The surface this antibody Fv covers is a patch of short strands and loops on the DUF7734 domain-containing protein from Synechococcus elongatus. It offers exposed aromatic and aliphatic side chains, accessible backbone and a pair of arginines. All structures and outcomes here are model predictions, not experimental results.

The target sequence is: MTLPIHQLEQYSLRHRDWVLRVLAEDQGKAVELLVFRGFSSSLTQPTDFDPDVPVLPASATIQSVQRFRSPYNAEQPLAPPQTWADFAAALEAE

The starting design is: VH: EVQLVESGGGLVQPGGSLRLSCAASGFTISDYDMHWVRKAPGKGLEWVARIETSNGKTRYADSVKGRFTISADTSKNTAYLQMNSLRAEDTAVYYCSRIYATGSQLKEYWGQGTLVTVSS VL: DIQMTQSPSSLSASVGDRVTITCRASQDIVIFLAWYQEKPGKAPKLLIYSAHNLVSGVPSRFSGSRSGTDFTLTISSLQPEDFATYYCQQFNDDPYTFGQGTKVEIK

Folding the sequences together gives this model.
């Protein structure tokens, strides 16, 4: 099974005008990512350059995913935040 | 191995036209955004145009909008920059580039550049 | 258009020095900023993507950081091959504007 973050990266390639804001928790710490055109980048910490280390490990829990149009403006989302479960269901419908 | 090779530069008079080519090998351009960037003598880098080859969407710098057209021919694996109504300030080395990001990985490729000189 | 104001325009430094170059965006670009190295006669080389992500194969002495609309490239210990011109570029909104460049020269 593909990691959730990899699914979001692929989704962003299909929707190149969208930026996905991902709120997650990793080992008790909050992580905020932007996913854009297949690239994931943390707002709070640099990502590991090792290609075998995902930007968000399997042990992390995605709290929400929210869609924005590029250029990114945090005050103008396309939709409310969704849980990973709801967002993943929407991915499968596409 | 990934390569980008620009061609089509040369000397042209103001008001003239040139078509630059960016021939790609080692990858299929239909999967990528392709860009043109230029460097004028004594000046810095300037982004010129991009094309999303998957959907044909194009974008231009204000300095070239209406005069330059970026395009791609996926059957020839080649991107183009049609430059019309050339001006002296368009004199520069023109680079094509491809930047690909997947997850935390980024790969970038640039051609060697082709010189365009606009002079009477 | 988003303007990128880069400073300084040039600097002189010795091998081993810590070098800091800054860019300021005219509006919020979040993390959508890249840093490039350019040497005479060669195509630009990408060093940093999305403000602080080091590109694979780039030496770890290079790092990037962000504070609001202010972005910084740091070279922790300058090496002979680092004498070059450095540019920031925003890719938040078209056109993808570059800063004017910072030339790093031998002192």
């Amino acid at each position: 099974m593909t990691l959730p973050i990899h699914q979001l990266e692929q989704y962003s390639l299909r929707h190149r005008d969208w930026v996905l804001r991902v709120l997650a928790e990793d080992q008790g710490k909050a992580v905020e990512l932007l996913v854009f055109r297949g690239f994931s980048s943390s707002l709070t910490q640099p990502t590991d350059f090792d290609p075998d280390v995902p930007v968000l490990p399997a042990s992390a829990t995605i709290q929400s995913v929210q869609r924005f149009r590029s250029p990114y403006n945090a005050e103008q989302p396309l939709a409310p935040p969704q849980t990973w479960a709801d967002f993943a269901a929407a991915l499968e419908a596409e | 191995e990934v390569q980008l090779v620009e061609s089509g530069g040369g000397l042209v008079q103001p008001g003239g036209s040139l078509r630059l080519s960016c021939a790609a090998s080692g990858f299929t351009i239909s999967d990528y955004d392709m860009h043109w960037v230029r460097k004028a003598p004594g000046k810095g880098l300037e982004w010129v145009a991009r094309i999303e080859t998957s959907n044909g969407k194009t974008r231009y710098a204000d300095s070239v909008k209406g005069r330059f057209t970026i395009s791609a021919d996926t059957s020839k694996n080649t991107a183009y920059l049609q430059m019309n109504s050339l001006r002296a300030e368009d004199t520069a080395v023109y680079y094509c580039s491809r930047i690909y990001a997947t997850g935390s990985q980024l790969k970038e490729y640039w051609g060697q550049g082709t010189l365009v000189t606009v002079s009477s | 258009d988003i303007q990128m104001t880069q400073s300084p325009s040039s600097l002189s430094a010795s091998v081993g020095d810590r070098v800091t170059i800054t860019c300021r965006a005219s509006q919020d670009i979040v993390i959508f900023l890249a840093w490039y190295q350019e040497k005479p006669g060669k195509a630009p080389k990408l060093l940093i993507y999305s403000a602080h992500n080091l590109v694979s194969g780039v030496p770890s002495r290079f790092s990037g950081s962000r504070s609001g609309t202010d972005f910084t490239l740091t070279i922790s210990s300058l090496q002979p091959e680092d004498f070059a011109t450095y540019y920031c570029q925003q890719f938040n909104d078209d056109p993808y504007t570059f800063g004017q460049g910072t030339k790093v020269e031998i002192k």

H: and L: mark the binder's heavy and light chains, and residues without a prefix belong to the target. Numbering runs sequentially along each chain, not by an antibody scheme. Each mutant is built on, and compared with, the current lead, which begins as the starting design.

Q: What is the binding consequence of H:glycine 103 to threonine?

A: Predicted binding is reduced. In CDR-H3, H:Gly103 makes backbone-to-backbone hydrogen bonds with Gly38 and Ser40, whereas the mutant finds no reliable pose. Such a close approach may leave little room for a side chain.

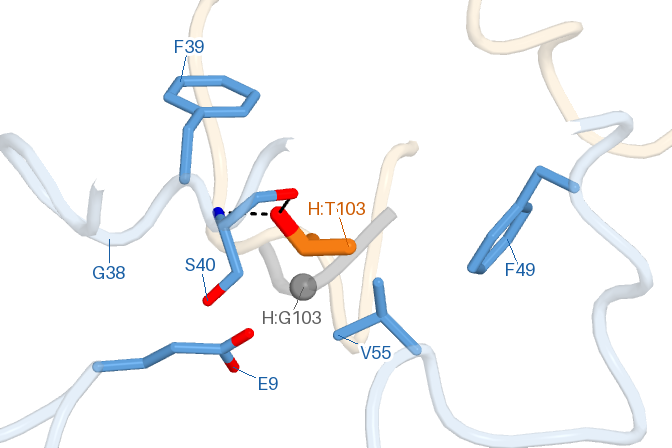
H:glycine 103 to threonine near Gly38, Phe39 and Ser40, with the old side chain gray, the new one orange and target residues blue. Each close-up shows one of several predicted models, with close polar atoms joined by dashes; some don't hold up in repeat predictions, and the text doesn't count them.

Q: Compared with the current lead, does H:glutamate 52 to arginine improve binding?

A: No, predicted binding declines sharply. H:Glu52 in CDR-H2 forms a salt bridge with Arg37, though it also sits near the like-charged Asp17. With arginine, the model cannot place the binder confidently. Trading attraction to Arg37 for repulsion is the likely cause.

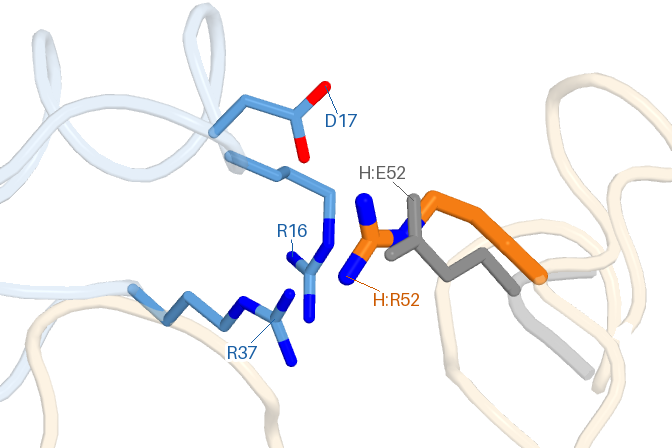
H:glutamate 52 to arginine, laid onto the earlier design's pose, with Arg16, Asp17 and Arg37.

Q: Would L:tyrosine 96 to methionine be worth keeping?

A: No, modelled binding declines. L:Tyr96 in CDR-L3 hydrogen-bonds to Arg37, while methionine lacks the hydroxyl and makes no consistent contact. The H:Glu52 salt bridge goes too, so the tyrosine may help organise the binder around Arg37.

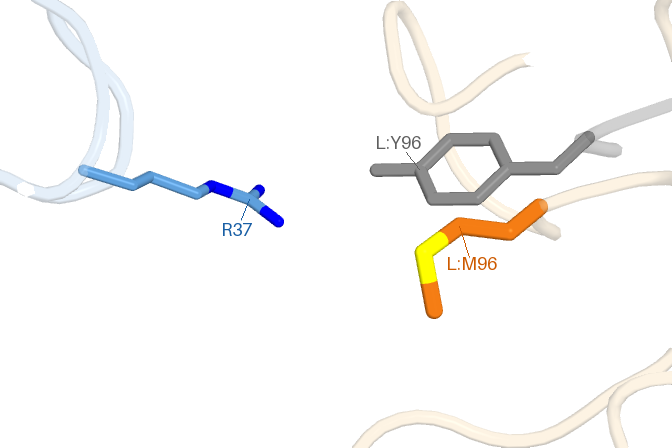
L:tyrosine 96 to methionine beside Arg37.

Q: Would I regret ordering H:glycine 103 to glutamine with L:phenylalanine 32 to leucine?

A: Probably, as predicted binding gets worse. H:Gln103 only brushes Ser40 and Val55, without the glycine's backbone bonds. In CDR-L1, L:Phe32 rests against Val19, Leu34 and Phe36, but the smaller leucine reaches only Phe36. Either substitution could be responsible.

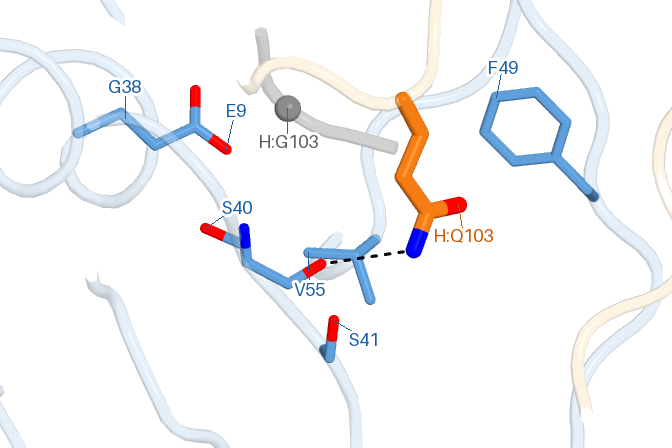
H:glycine 103 to glutamine with Gly38, Ser40 and Val55.

Q: How does L:valine 30 to tyrosine affect binding?

A: Predicted binding is enhanced, and this mutant becomes the current lead. L:Val30 in CDR-L1 touches only Tyr72. Tyrosine also lies along Asn73 and Ala74 and hydrogen-bonds to the Ala74 backbone. Elsewhere, L:Leu54 meets Phe49, while L:Tyr96 loses its bond to Arg37. The gain could come from the added reach or from removing a valine that suits the site poorly.

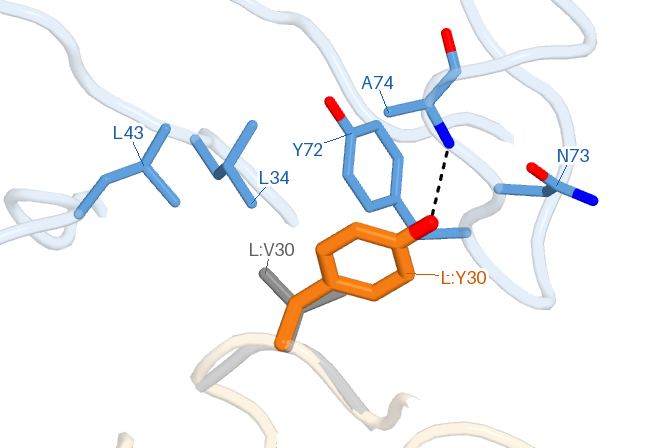
L:valine 30 to tyrosine with Tyr72, Asn73 and Ala74.

Q: Does L:phenylalanine 32 to aspartate bind better than the current lead?

A: No, computed binding falls steeply, and no dependable pose emerges. L:Phe32 nestles among Val19, Leu34, Phe36 and Tyr72. A short, charged side chain would cover little of this oily patch and is probably costly to bury there.

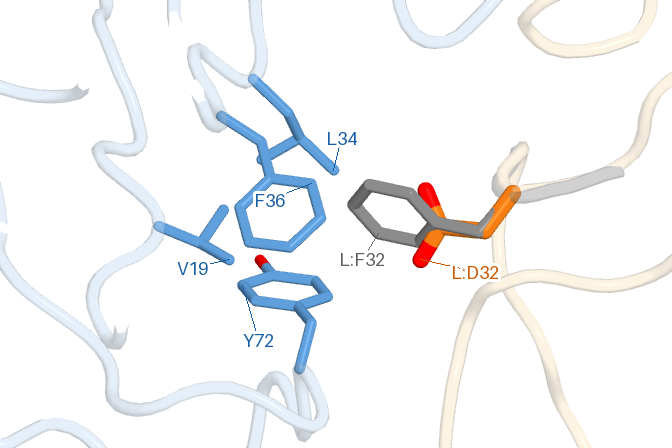
L:phenylalanine 32 to aspartate, laid onto the earlier design's pose, with Val19, Leu34, Phe36 and Tyr72.

Q: Is H:threonine 102 to serine with L:asparagine 92 to aspartate worth adopting?

A: No, predicted binding declines greatly, and the binder's placement becomes uncertain. H:Thr102 in CDR-H3 only grazes Gly38, while L:Asn92 in CDR-L3 hydrogen-bonds to the Tyr72 backbone. Putting a negative charge beside that backbone may be unfavourable, but the two substitutions cannot be separated.

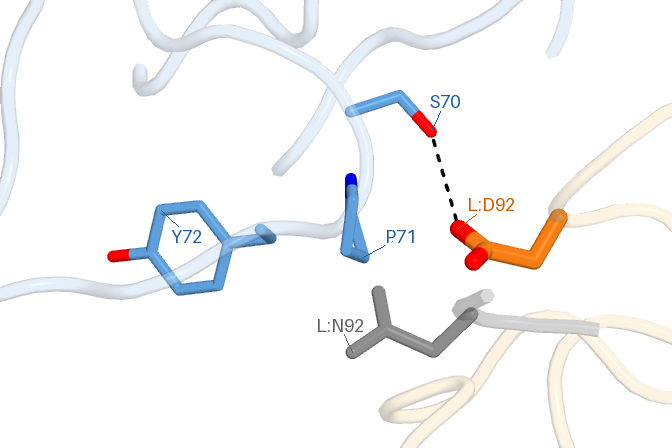
L:asparagine 92 to aspartate with Ser70, Pro71 and Tyr72.

Q: Is L:tyrosine 49 to glutamate something I'd regret ordering?

A: No, it improves predicted binding and is carried forward. The framework residue L:Tyr49 leans on Phe39, whereas glutamate has no lasting target contact. Meanwhile, CDR-H3 changes its grip: H:Ser104 gains hydrogen bonds to Glu9 and the Ser40 backbone, and H:Ala101 meets Gly38, although H:Gly103 loses its Gly38 bond and H:Gln105 leaves Pro51. The benefit may be indirect, with the loop settling differently once the ring is gone.

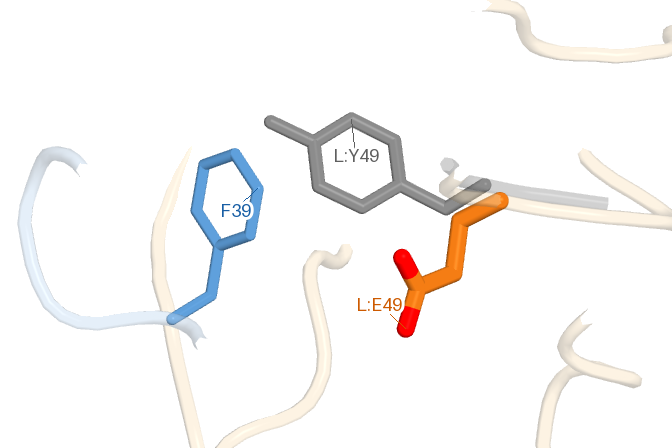
L:tyrosine 49 to glutamate beside Phe39.

Q: What does L:tyrosine 30 to isoleucine do to binding?

A: Predicted binding is greatly reduced. The tyrosine's contacts along Tyr72, Asn73 and Ala74 give way to a complex the model cannot settle on. Isoleucine, like the original valine, branches right next to the backbone, a shape that may fit badly here.

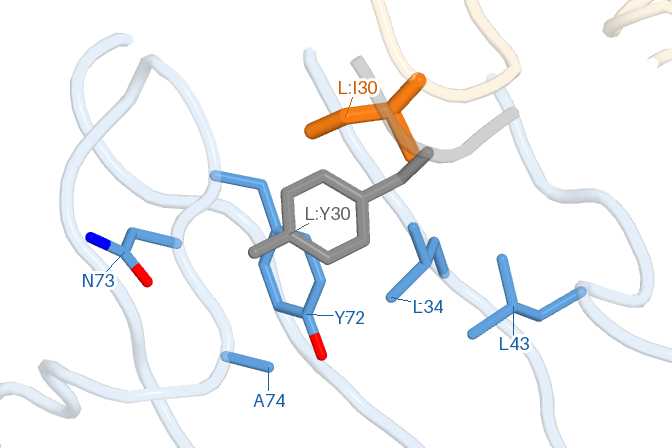
L:tyrosine 30 to isoleucine with Tyr72, Asn73 and Ala74.

Q: Against the current lead, does H:isoleucine 29 to tyrosine with H:threonine 102 to valine improve binding?

A: Yes, modelled binding improves, and both substitutions are kept. Position H:29 in CDR-H1 makes no regular target contact with either side chain, and H:102 just skims Pro51 before and after. However, H:Gln105 now packs against Pro51 and hydrogen-bonds to the backbone of Asp48 and Phe49. This suggests a better-seated CDR-H3, though neither substitution can be credited alone.

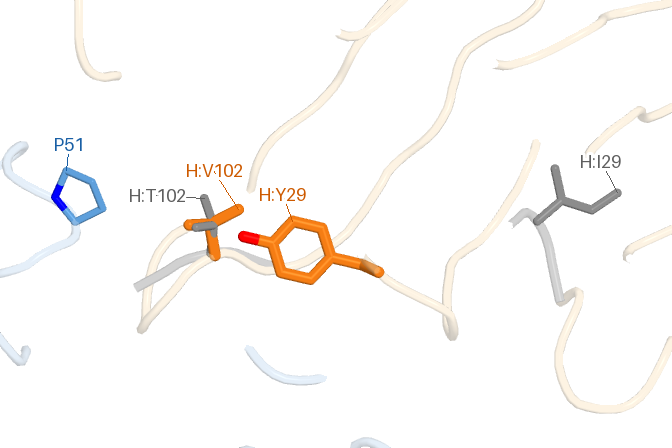
H:threonine 102 to valine and H:isoleucine 29 to tyrosine, shown with Pro51.

Q: Would H:aspartate 33 to tyrosine with L:histidine 52 to tyrosine be worth keeping?

A: No, predicted binding drops a long way. H:Asp33 in CDR-H1 forms salt bridges with Arg16 and Arg37, while tyrosine offers only packing and a hydrogen bond to Arg37. In CDR-L2, L:Tyr52 keeps the histidine's contacts with Thr44, Gln45 and Pro46, but moves its backbone hydrogen bond from Ser42 to Leu43. The lost charge pairing seems the likelier cause, although it is not tested alone.

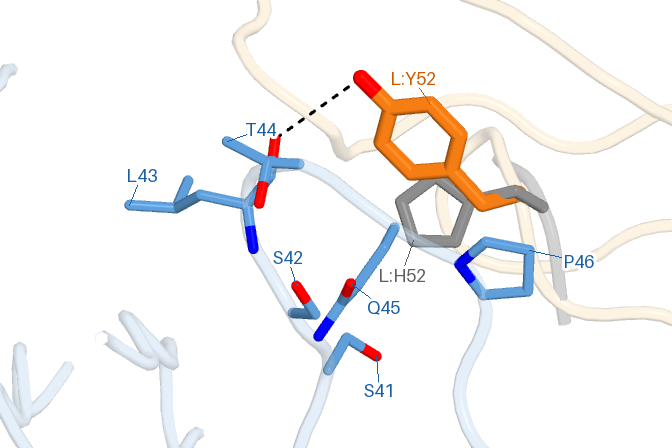
L:histidine 52 to tyrosine along the stretch from Ser41 to Pro46.

Q: Would I regret ordering H:arginine 50 to glutamate with L:isoleucine 31 to histidine?

A: Probably, since computed binding gets much worse. In CDR-H2, H:Glu50 replaces a like-charge encounter with Arg37 by a salt bridge. But in CDR-L1, L:His31 keeps only Leu43 of the isoleucine's partners, Leu34, Ser41 and Leu43. L:Phe32 also leaves Phe36, and L:Phe91 leaves Phe39. Disrupted hydrophobic packing may outweigh the new bridge, though neither substitution is isolated.

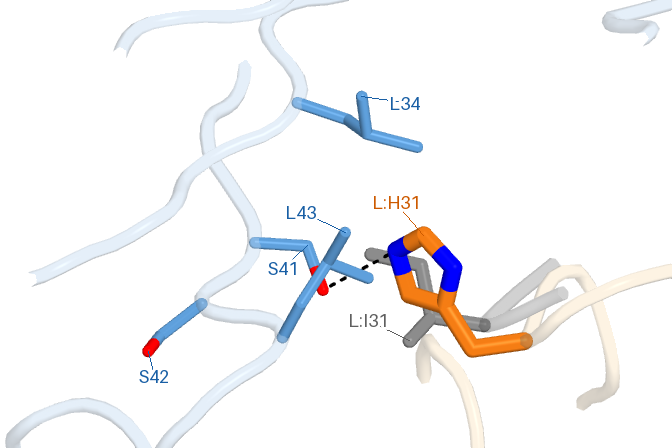
L:isoleucine 31 to histidine with Leu34, Ser41 and Leu43.

Q: What is the binding consequence of H:serine 104 to isoleucine?

A: Predicted binding is much reduced. H:Ser104 hydrogen-bonds to Glu9, pairs backbones with Ser40 and touches Val55. Isoleucine retains only Val55, and neighbouring H:Gln105 loses Asp48 and Pro51. A small polar residue appears to anchor this part of CDR-H3.

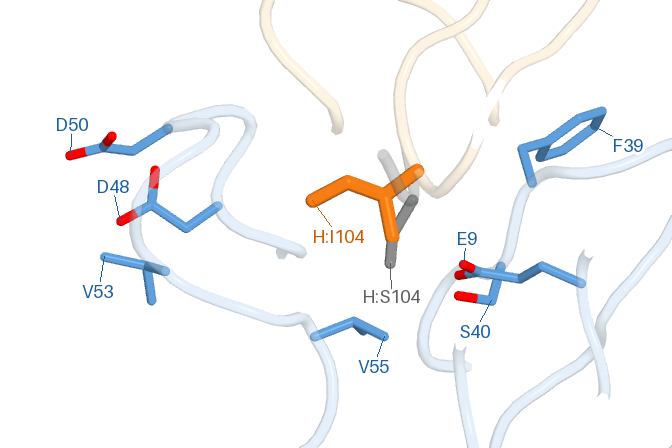
H:serine 104 to isoleucine with Glu9, Ser40 and Val55.

Q: Does L:tyrosine 30 to serine improve on the current lead?

A: No, predicted binding is on a par, so tyrosine stays. Serine keeps the Tyr72 contact but gives up Asn73 and Ala74, while H:Ser104 adds a hydrogen bond to Ser40. The tyrosine's extra contacts therefore look dispensable, and avoiding the branched shape of valine and isoleucine may matter more.

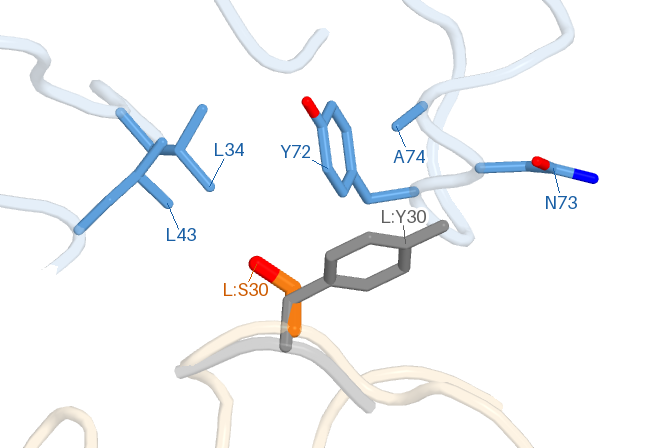
L:tyrosine 30 to serine with Tyr72, Asn73 and Ala74.

Q: Is L:asparagine 92 to leucine worth adopting?

A: Not especially, as modelled binding barely changes and asparagine stays. Leucine exchanges the hydrogen bond to the Tyr72 backbone for packing against Pro71 and Tyr72, apparently an even trade.

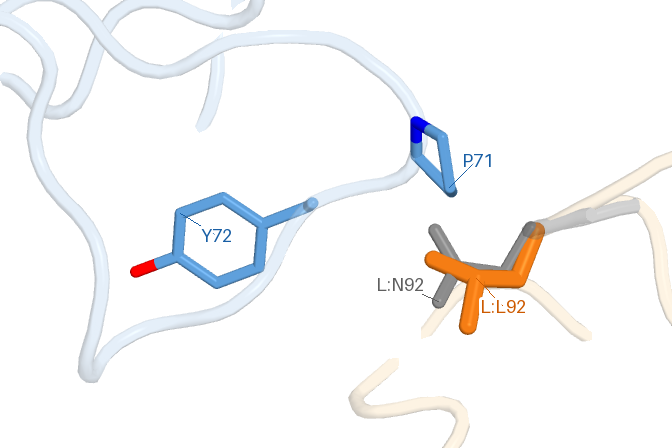
L:asparagine 92 to leucine with Pro71 and Tyr72.

The best design overall combines L:valine 30 to tyrosine, L:tyrosine 49 to glutamate, H:isoleucine 29 to tyrosine and H:threonine 102 to valine. It is predicted to bind far better than the starting design, with a confidently modelled interface.

Its sequence is: VH: EVQLVESGGGLVQPGGSLRLSCAASGFTYSDYDMHWVRKAPGKGLEWVARIETSNGKTRYADSVKGRFTISADTSKNTAYLQMNSLRAEDTAVYYCSRIYAVGSQLKEYWGQGTLVTVSS VL: DIQMTQSPSSLSASVGDRVTITCRASQDIYIFLAWYQEKPGKAPKLLIESAHNLVSGVPSRFSGSRSGTDFTLTISSLQPEDFATYYCQQFNDDPYTFGQGTKVEIK

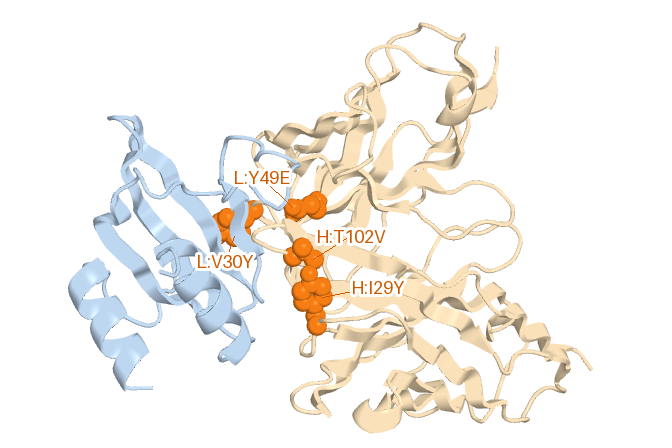
The whole final complex, with the target pale blue, the binder pale orange and side chains that differ from the start as orange spheres.

For this target, the predictions favour acidic side chains at H:33 and H:52 facing Arg16 and Arg37, supported by L:Tyr96. They favour hydrophobic cover for Leu34, Phe36 and Leu43, supplied by L:Ile31 and L:Phe32. In CDR-H3, glycine at H:103 and serine at H:104 suit the close approach to Ser40 and Glu9, while H:Gln105 holds the backbone of Asp48 and Phe49. L:His52 and L:Asn53 add hydrogen bonds along Ser41 to Thr47.

Near Tyr72 there is more freedom: L:30 accepts tyrosine or serine, and L:92 accepts asparagine or leucine. At L:49, glutamate is preferred to tyrosine despite making no steady contact. The predictions argue against a positive charge at H:52, a negative charge at L:32, bulkier residues at H:103 or H:104, and valine or isoleucine at L:30.